Biochemist: The target is a cytoplasmic protein from Vibrionaceae, possibly a single domain of it: MKESITTTVTVSGNGNTKQAAFSSALNNIQKTILKDNEQVILRIEPVDVKLINAEKKERIEKFMFFFLPRNKTSYSVTLDVTVNVTIINIDQLDFKSI

The starting design is a 63-residue minibinder: NSKEERERINAELAVEILAINAKVVGDKEELAKYERMAERMGVKLPEPDPEFKRFFQELLDKL

Computed backbone of the complex, before any changes:
């Protein structure tokens, strides 16, 4: 039986680019939902996002050769993502003999 | 068969979600990867919600 649920999950991600950090956070949506749900999930549709926290961390790597600093950047984001989740209740499926 | 069917459905969901995320973030390399996987699996890739994609791109531009 196909059911639709709307819920908001808080997810965090990090990476060395903005895209990587946001992608990491978005990819955690499915893990978070699967953890809380034993049903088969057909679709997770993000429909709204709220930025909770965004951090940029820059470090200068210690590199003594020619005194050229190397900039190492890390991004961290925390998002509240509202999703529409479509599930199938497999435990109620009737496998009829034909 | 029930466990095998759930695993197949979850694999298709994973490819769909990863492709949607790549489209939303604008990662063309990752999108191409998941488009090829979807073609091999016979999975139709959905489009992300256009309002969500636009809003997310605005967030990326601010940061």
């Amino acid at each position: 039986m196909k059911e639709s649920i709307t819920t908001t999950v808080t997810v965090s991600g990090n990476g060395n680019t903005k895209q990587a950090a946001f992608s990491s956070a978005l990819n955690n949506i499915q893990k978070t939902i699967l953890k809380d749900n034993e049903q088969v999930i057909l679709r997770i549709e993000p429909v709204d996002v709220k930025l909770i926290n965004a951090e940029k961390k820059e470090r200068i790597e210690k590199f003594m050769f020619f005194f050229l600093p190397r900039n190492k950047t890390s991004y961290s984001v925390t998002l509240d993502v509202t999703v529409n989740v479509t599930i199938i209740n497999i435990d109620q499926l009737d496998f009829k003999s034909i | 068969n029930s466990k095998e069917e759930r695993e197949r459905i979850n694999a298709e969901l994973a490819v769909e979600i990863l492709a949607i995320n790549a489209k939303v973030v604008g990662d063309k390399e990752e999108l191409a990867k998941y488009e090829r996987m979807a073609e091999r699996m016979g999975v139709k890739l959905p489009e992300p919600d256009p309002e969500f994609k636009r809003f997310f791109q605005e967030l990326l531009d601010k940061l």

Where is the site?

Structural biologist: It spans a helical surface of the target and the neighboring strands and loop. Every structure and binding outcome here is a computer prediction, not a measurement.

Biochemist: What happens to binding with L13D, in the binder's first helix?

Structural biologist: The starting design has no reliable placement on the target, so L13's partners are unknown. Binding likely goes down. The variant cannot be placed either, leaving no contacts to explain why.

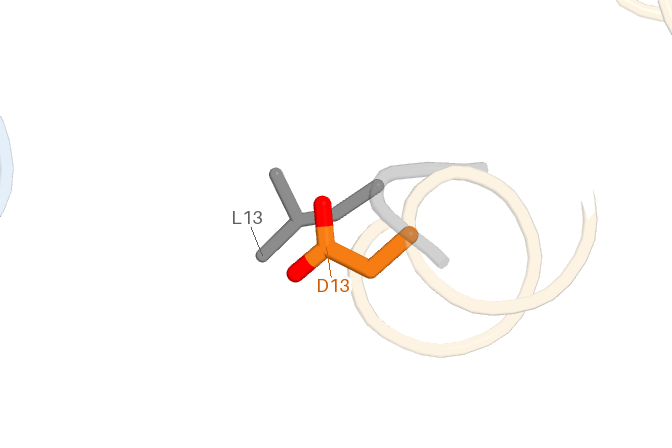
L13D, with the old binder laid onto the new pose, the old side chain gray and the new orange; target residues, otherwise blue, are too distant to draw. In every panel, a dashed line is a polar contact in that particular model; only those that persist from model to model count as bonds in the text.

Biochemist: In which direction does L63R, at the binder's C-terminus, push binding?

Structural biologist: L63's partners are also unknown. The prediction is downward, again without a trustworthy pose, so the start remains the incumbent, our best so far.

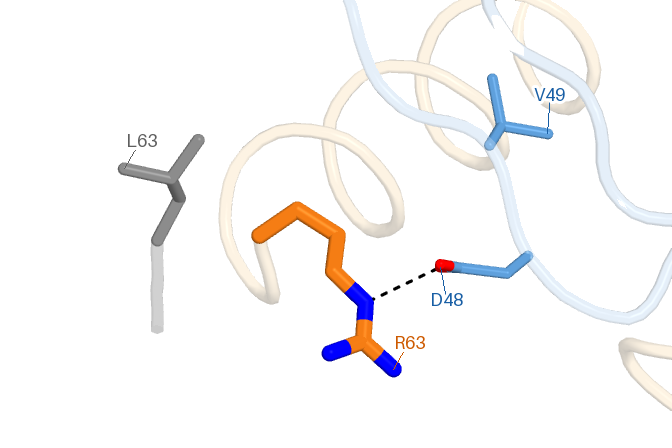
L63R near target D48 and V49, with the old binder laid onto the new pose.

Biochemist: True or false: F55K, in binder helix 3, is predicted to loosen binding?

Structural biologist: F55 has no assignable contacts. False; predicted binding is far tighter, and this becomes the incumbent. K55 forms a salt bridge with D48 on a target strand, and that charge pairing probably helps settle the binder in one orientation.

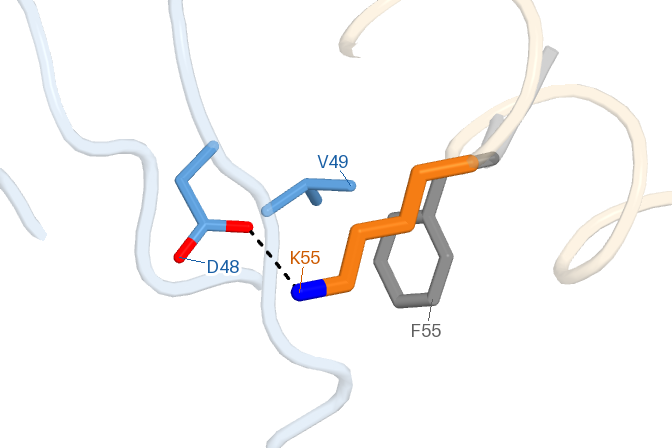
F55K beside target D48 and V49.

Biochemist: What does V25Q, in helix 1, do to binding?

Structural biologist: V25 rests against target Q19 and S23, its backbone hydrogen-bonding to Q19. Binding likely drops. Q25 hydrogen-bonds to S23 but loses Q19. Binder D49 gains target V47, while binder F52 and L60 lose target V81 and K18 respectively, suggesting that the longer side chain shifts the fit unfavorably.

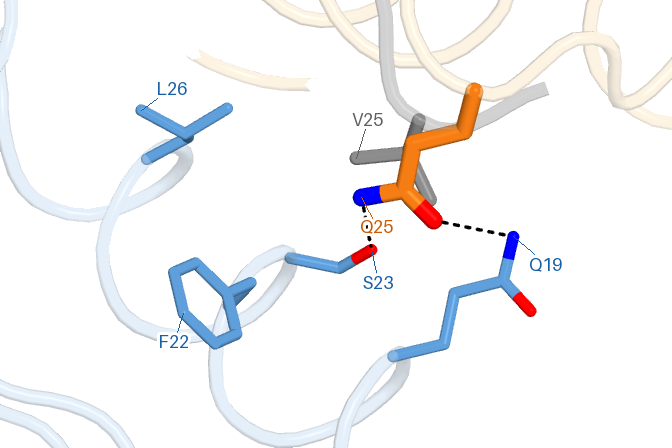
V25Q with target Q19, F22, S23 and L26.

Biochemist: Which way does L63Q move things?

Structural biologist: In the incumbent, L63 touches target F22 and L51, with a backbone hydrogen bond to K18. Modelled binding moves upward, and Q63 is kept. Glutamine makes the same contacts, so they don't explain the gain; perhaps a neutral polar group suits a partly exposed chain end.

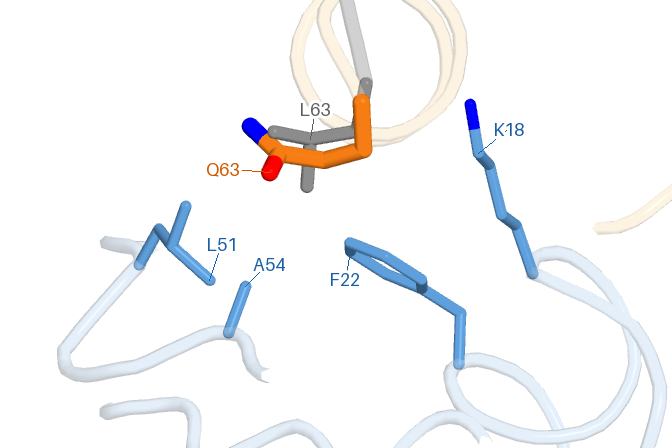
L63Q with target K18, F22, L51 and A54.

Biochemist: Is it true that the design with N21F and K55W is predicted to bind less tightly than the incumbent?

Structural biologist: N21, in helix 1, lies against target L26 and hydrogen-bonds to its backbone and to N27; K55 pairs with target D48. True, predicted binding is far weaker, and no dependable pose remains. The aromatics cannot reproduce those polar interactions, though this design cannot divide the blame between them.

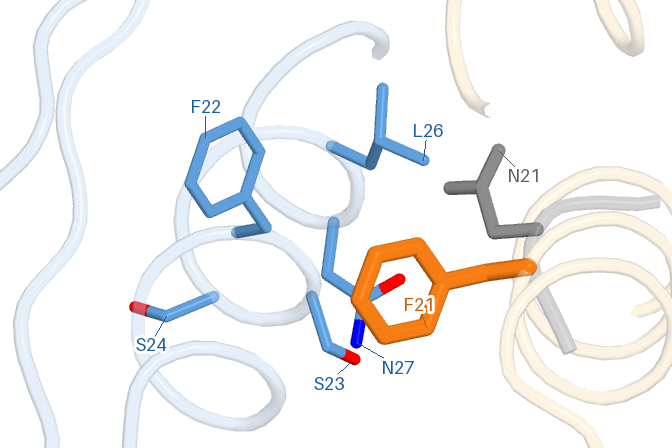
N21F laid onto the earlier pose, near target S23, L26 and N27.

Biochemist: How does binding respond to L60P, in helix 3?

Structural biologist: L60 nestles against K18, Q19 and F22 on the target's helical surface. Binding likely falls sharply, and the placement becomes uncertain. Proline lacks the backbone NH that a helix uses for hydrogen bonding, so it may distort the helix besides removing leucine's contacts.

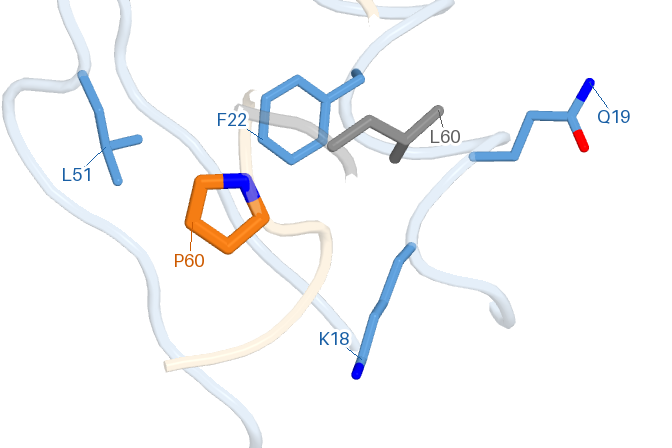
L60P laid onto the earlier pose, with target K18, Q19, F22 and L51.

Biochemist: Where do K55A and F56W together push binding?

Structural biologist: K55 supplies the bridge to target D48, and its helix neighbor F56 meets target F22 and L26. The prediction is steeply downward, with no settled pose. Alanine removes the charge and tryptophan may be too bulky; either or both could be responsible.

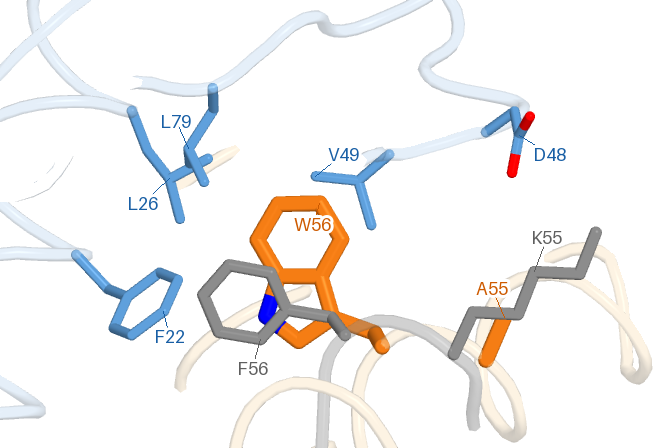
K55A and F56W with target F22, L26, D48, V49 and L79.

Biochemist: True or false: F52L, also in helix 3, is expected to weaken binding?

Structural biologist: F52 covers target strand residues P46, V47, D48, V49 and V81. True; computed binding is much weaker. Leucine retains only P46 and D48. Binder V25 gains target F22 and binder F56 gains target V49, but binder N10 and L13 both lose target Q30. The smaller side chain seems to underfill the patch and let the binder shift.

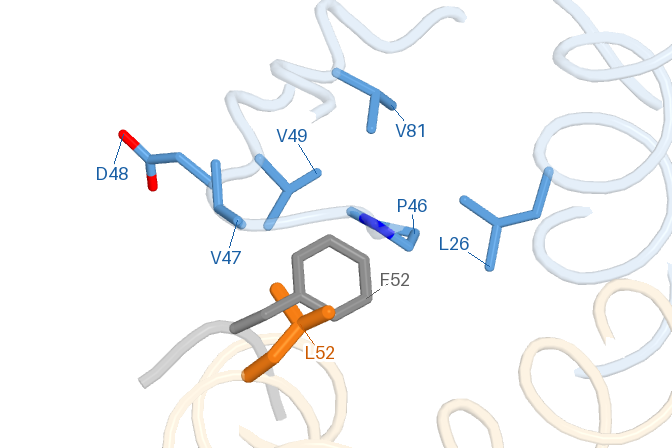
F52L with target P46, V47, D48, V49 and V81.

Biochemist: What happens with K55F, which restores the starting residue?

Structural biologist: K55 is paired with target D48. Binding likely goes far down, and the pose is no longer reliable. This replacement stands alone, so it supports the inference that lysine's charge serves here in a way hydrophobic bulk cannot.

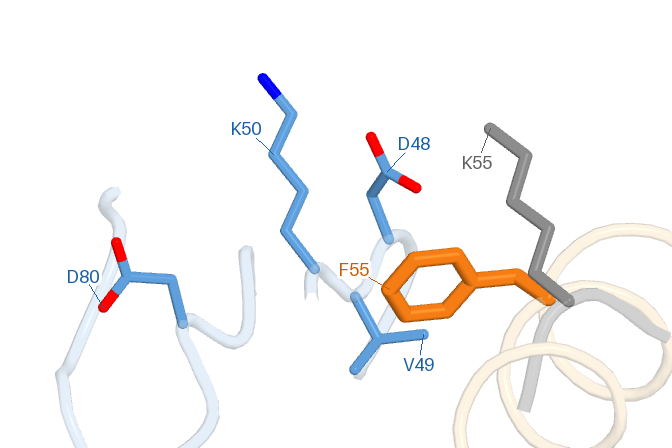
K55F laid onto the earlier pose, with target D48, V49, K50 and D80.

Biochemist: In which direction does F52S take binding?

Structural biologist: F52's ring spans target P46 through V49, plus V81. Far downward, by prediction, with no clear placement. Small, polar serine presumably leaves that surface uncovered, consistent with even leucine falling short.

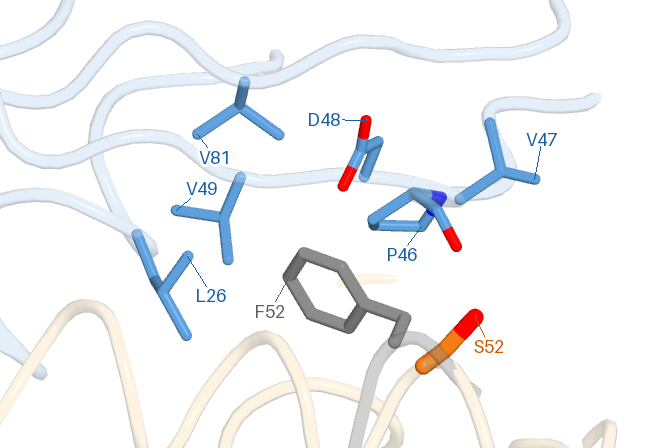
F52S laid onto the earlier pose, with target P46 through V49 and V81.

Biochemist: Is the design combining D49N and Q63L predicted to bind less tightly than the incumbent?

Structural biologist: D49, in a binder loop, sits near the similarly negative target E45, while Q63 contacts target K18, F22 and L51. Yes, weaker binding is expected. N49 hydrogen-bonds to E45 and touches target V47, and L63 keeps glutamine's contacts. Undoing the favorable L63Q may account for the loss; D49N's own effect is unresolved.

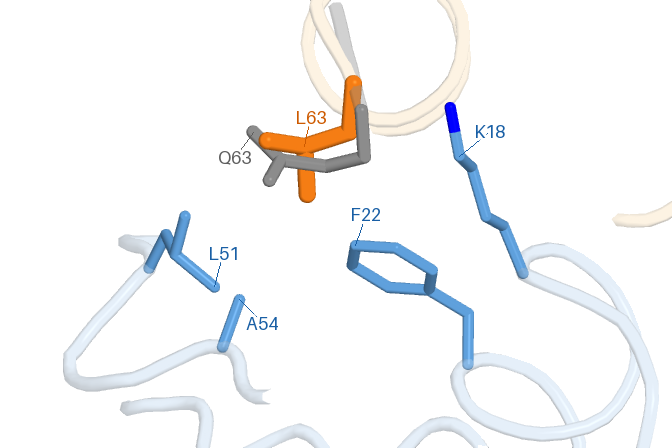
Q63L with target K18, F22, L51 and A54.

Biochemist: What becomes of binding with Q63M?

Structural biologist: Q63 leans on target F22 and L51, its backbone bonded to K18. Binding likely declines. Methionine keeps that bond and touches target K18, F22, A54 and V77, but leaves L51. As with leucine, a more hydrophobic chain end apparently brings no advantage.

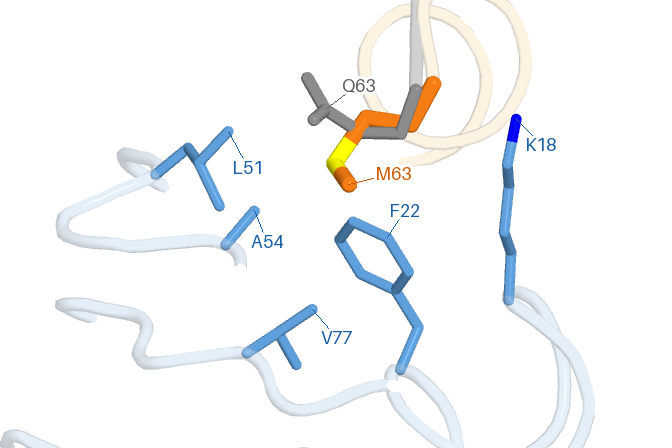
Q63M with target K18, F22, L51, A54 and V77.

Biochemist: Which way does F56R send binding?

Structural biologist: F56 sits against target F22 and L26. Modelled binding heads sharply downward, and the binder cannot be placed with confidence. Putting a charge against those nonpolar side chains probably costs hydration without offering a compensating partner.

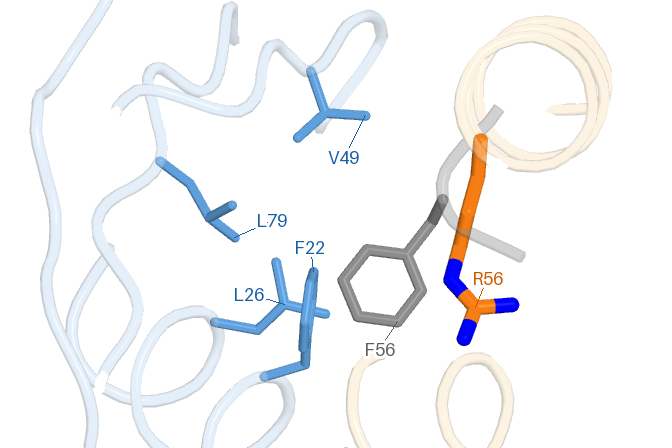
F56R laid onto the earlier pose, with target F22, L26, V49 and L79.

Biochemist: True or false: I17L with L18G, both in helix 1, gives looser modelled binding?

Structural biologist: I17 touches target I44 and P46, and L18 touches target N27. False; predicted binding is tighter, and both replacements are kept. L17 retains I44 and P46 while reaching target I29 and Q30. G18 makes no lasting contact, and binder I20 now meets P46. Leucine's shape may link the target's helix and strand better, or trimming position 18 may allow a closer fit; neither effect is isolated.

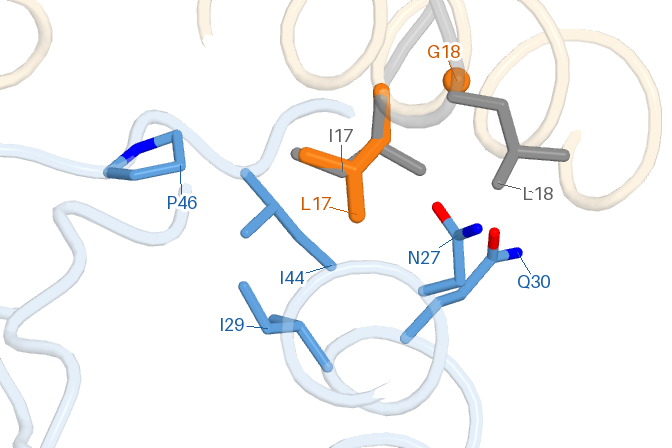
I17L and L18G with target N27, I29, Q30, I44 and P46.

Biochemist: What happens to binding with Q63E?

Structural biologist: Q63 still meets target F22 and L51 and bonds through its backbone to K18. Binding likely goes down. Glutamate loses those interactions and only grazes K18, despite their opposite charges. It may prefer water to the nonpolar surface that glutamine tolerates.

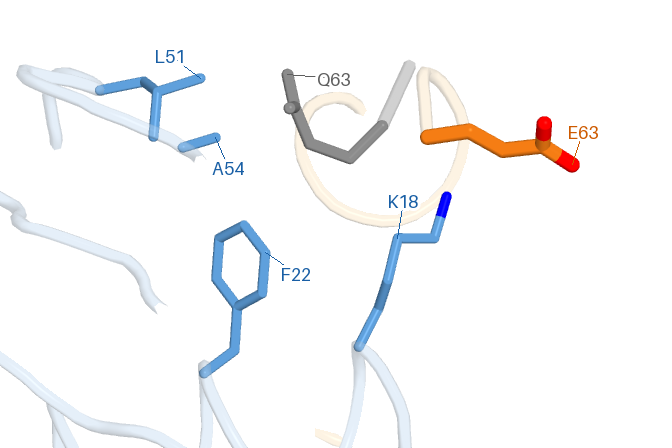
Q63E with target K18, F22, L51 and A54.

Biochemist: Which design ranks highest overall?

Structural biologist: The one carrying I17L, L18G, F55K and L63Q. It has a confidently modelled interface and is predicted to bind far better than the start: NSKEERERINAELAVELGAINAKVVGDKEELAKYERMAERMGVKLPEPDPEFKRKFQELLDKQ

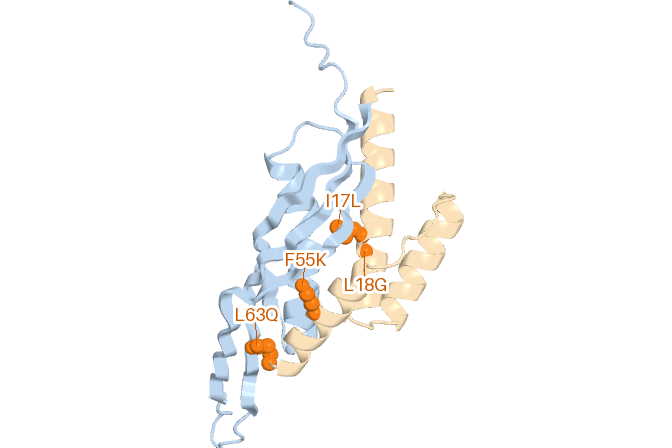
The final complex, with the target pale blue, the binder pale orange and side chains that differ from the start as orange spheres.

Biochemist: So what does this target want from a binder?

Structural biologist: On binder helix 3, the predictions favor lysine at 55 opposite target D48, amid hydrophobic side chains: phenylalanine at 52 over the strand patch around target P46 and V49, phenylalanine at 56 against target F22 and L26, and leucine at 60 beside F22. Binder L59 also covers target V49 through L51, though no replacement tests it.

On helix 1, they favor leucine at 17 together with glycine at 18, and valine over glutamine at 25. Binder L13 lies against target Q30, I41, R43 and I44, and binder N21 supplies hydrogen bonds to target L26 and N27. At binder position 63, neutral glutamine is preferred to leucine, methionine or glutamate.

They disfavor shrinking position 52, losing the positive charge at 55, putting arginine at 56 or proline at 60, and assuming that a new hydrogen bond alone makes a better design.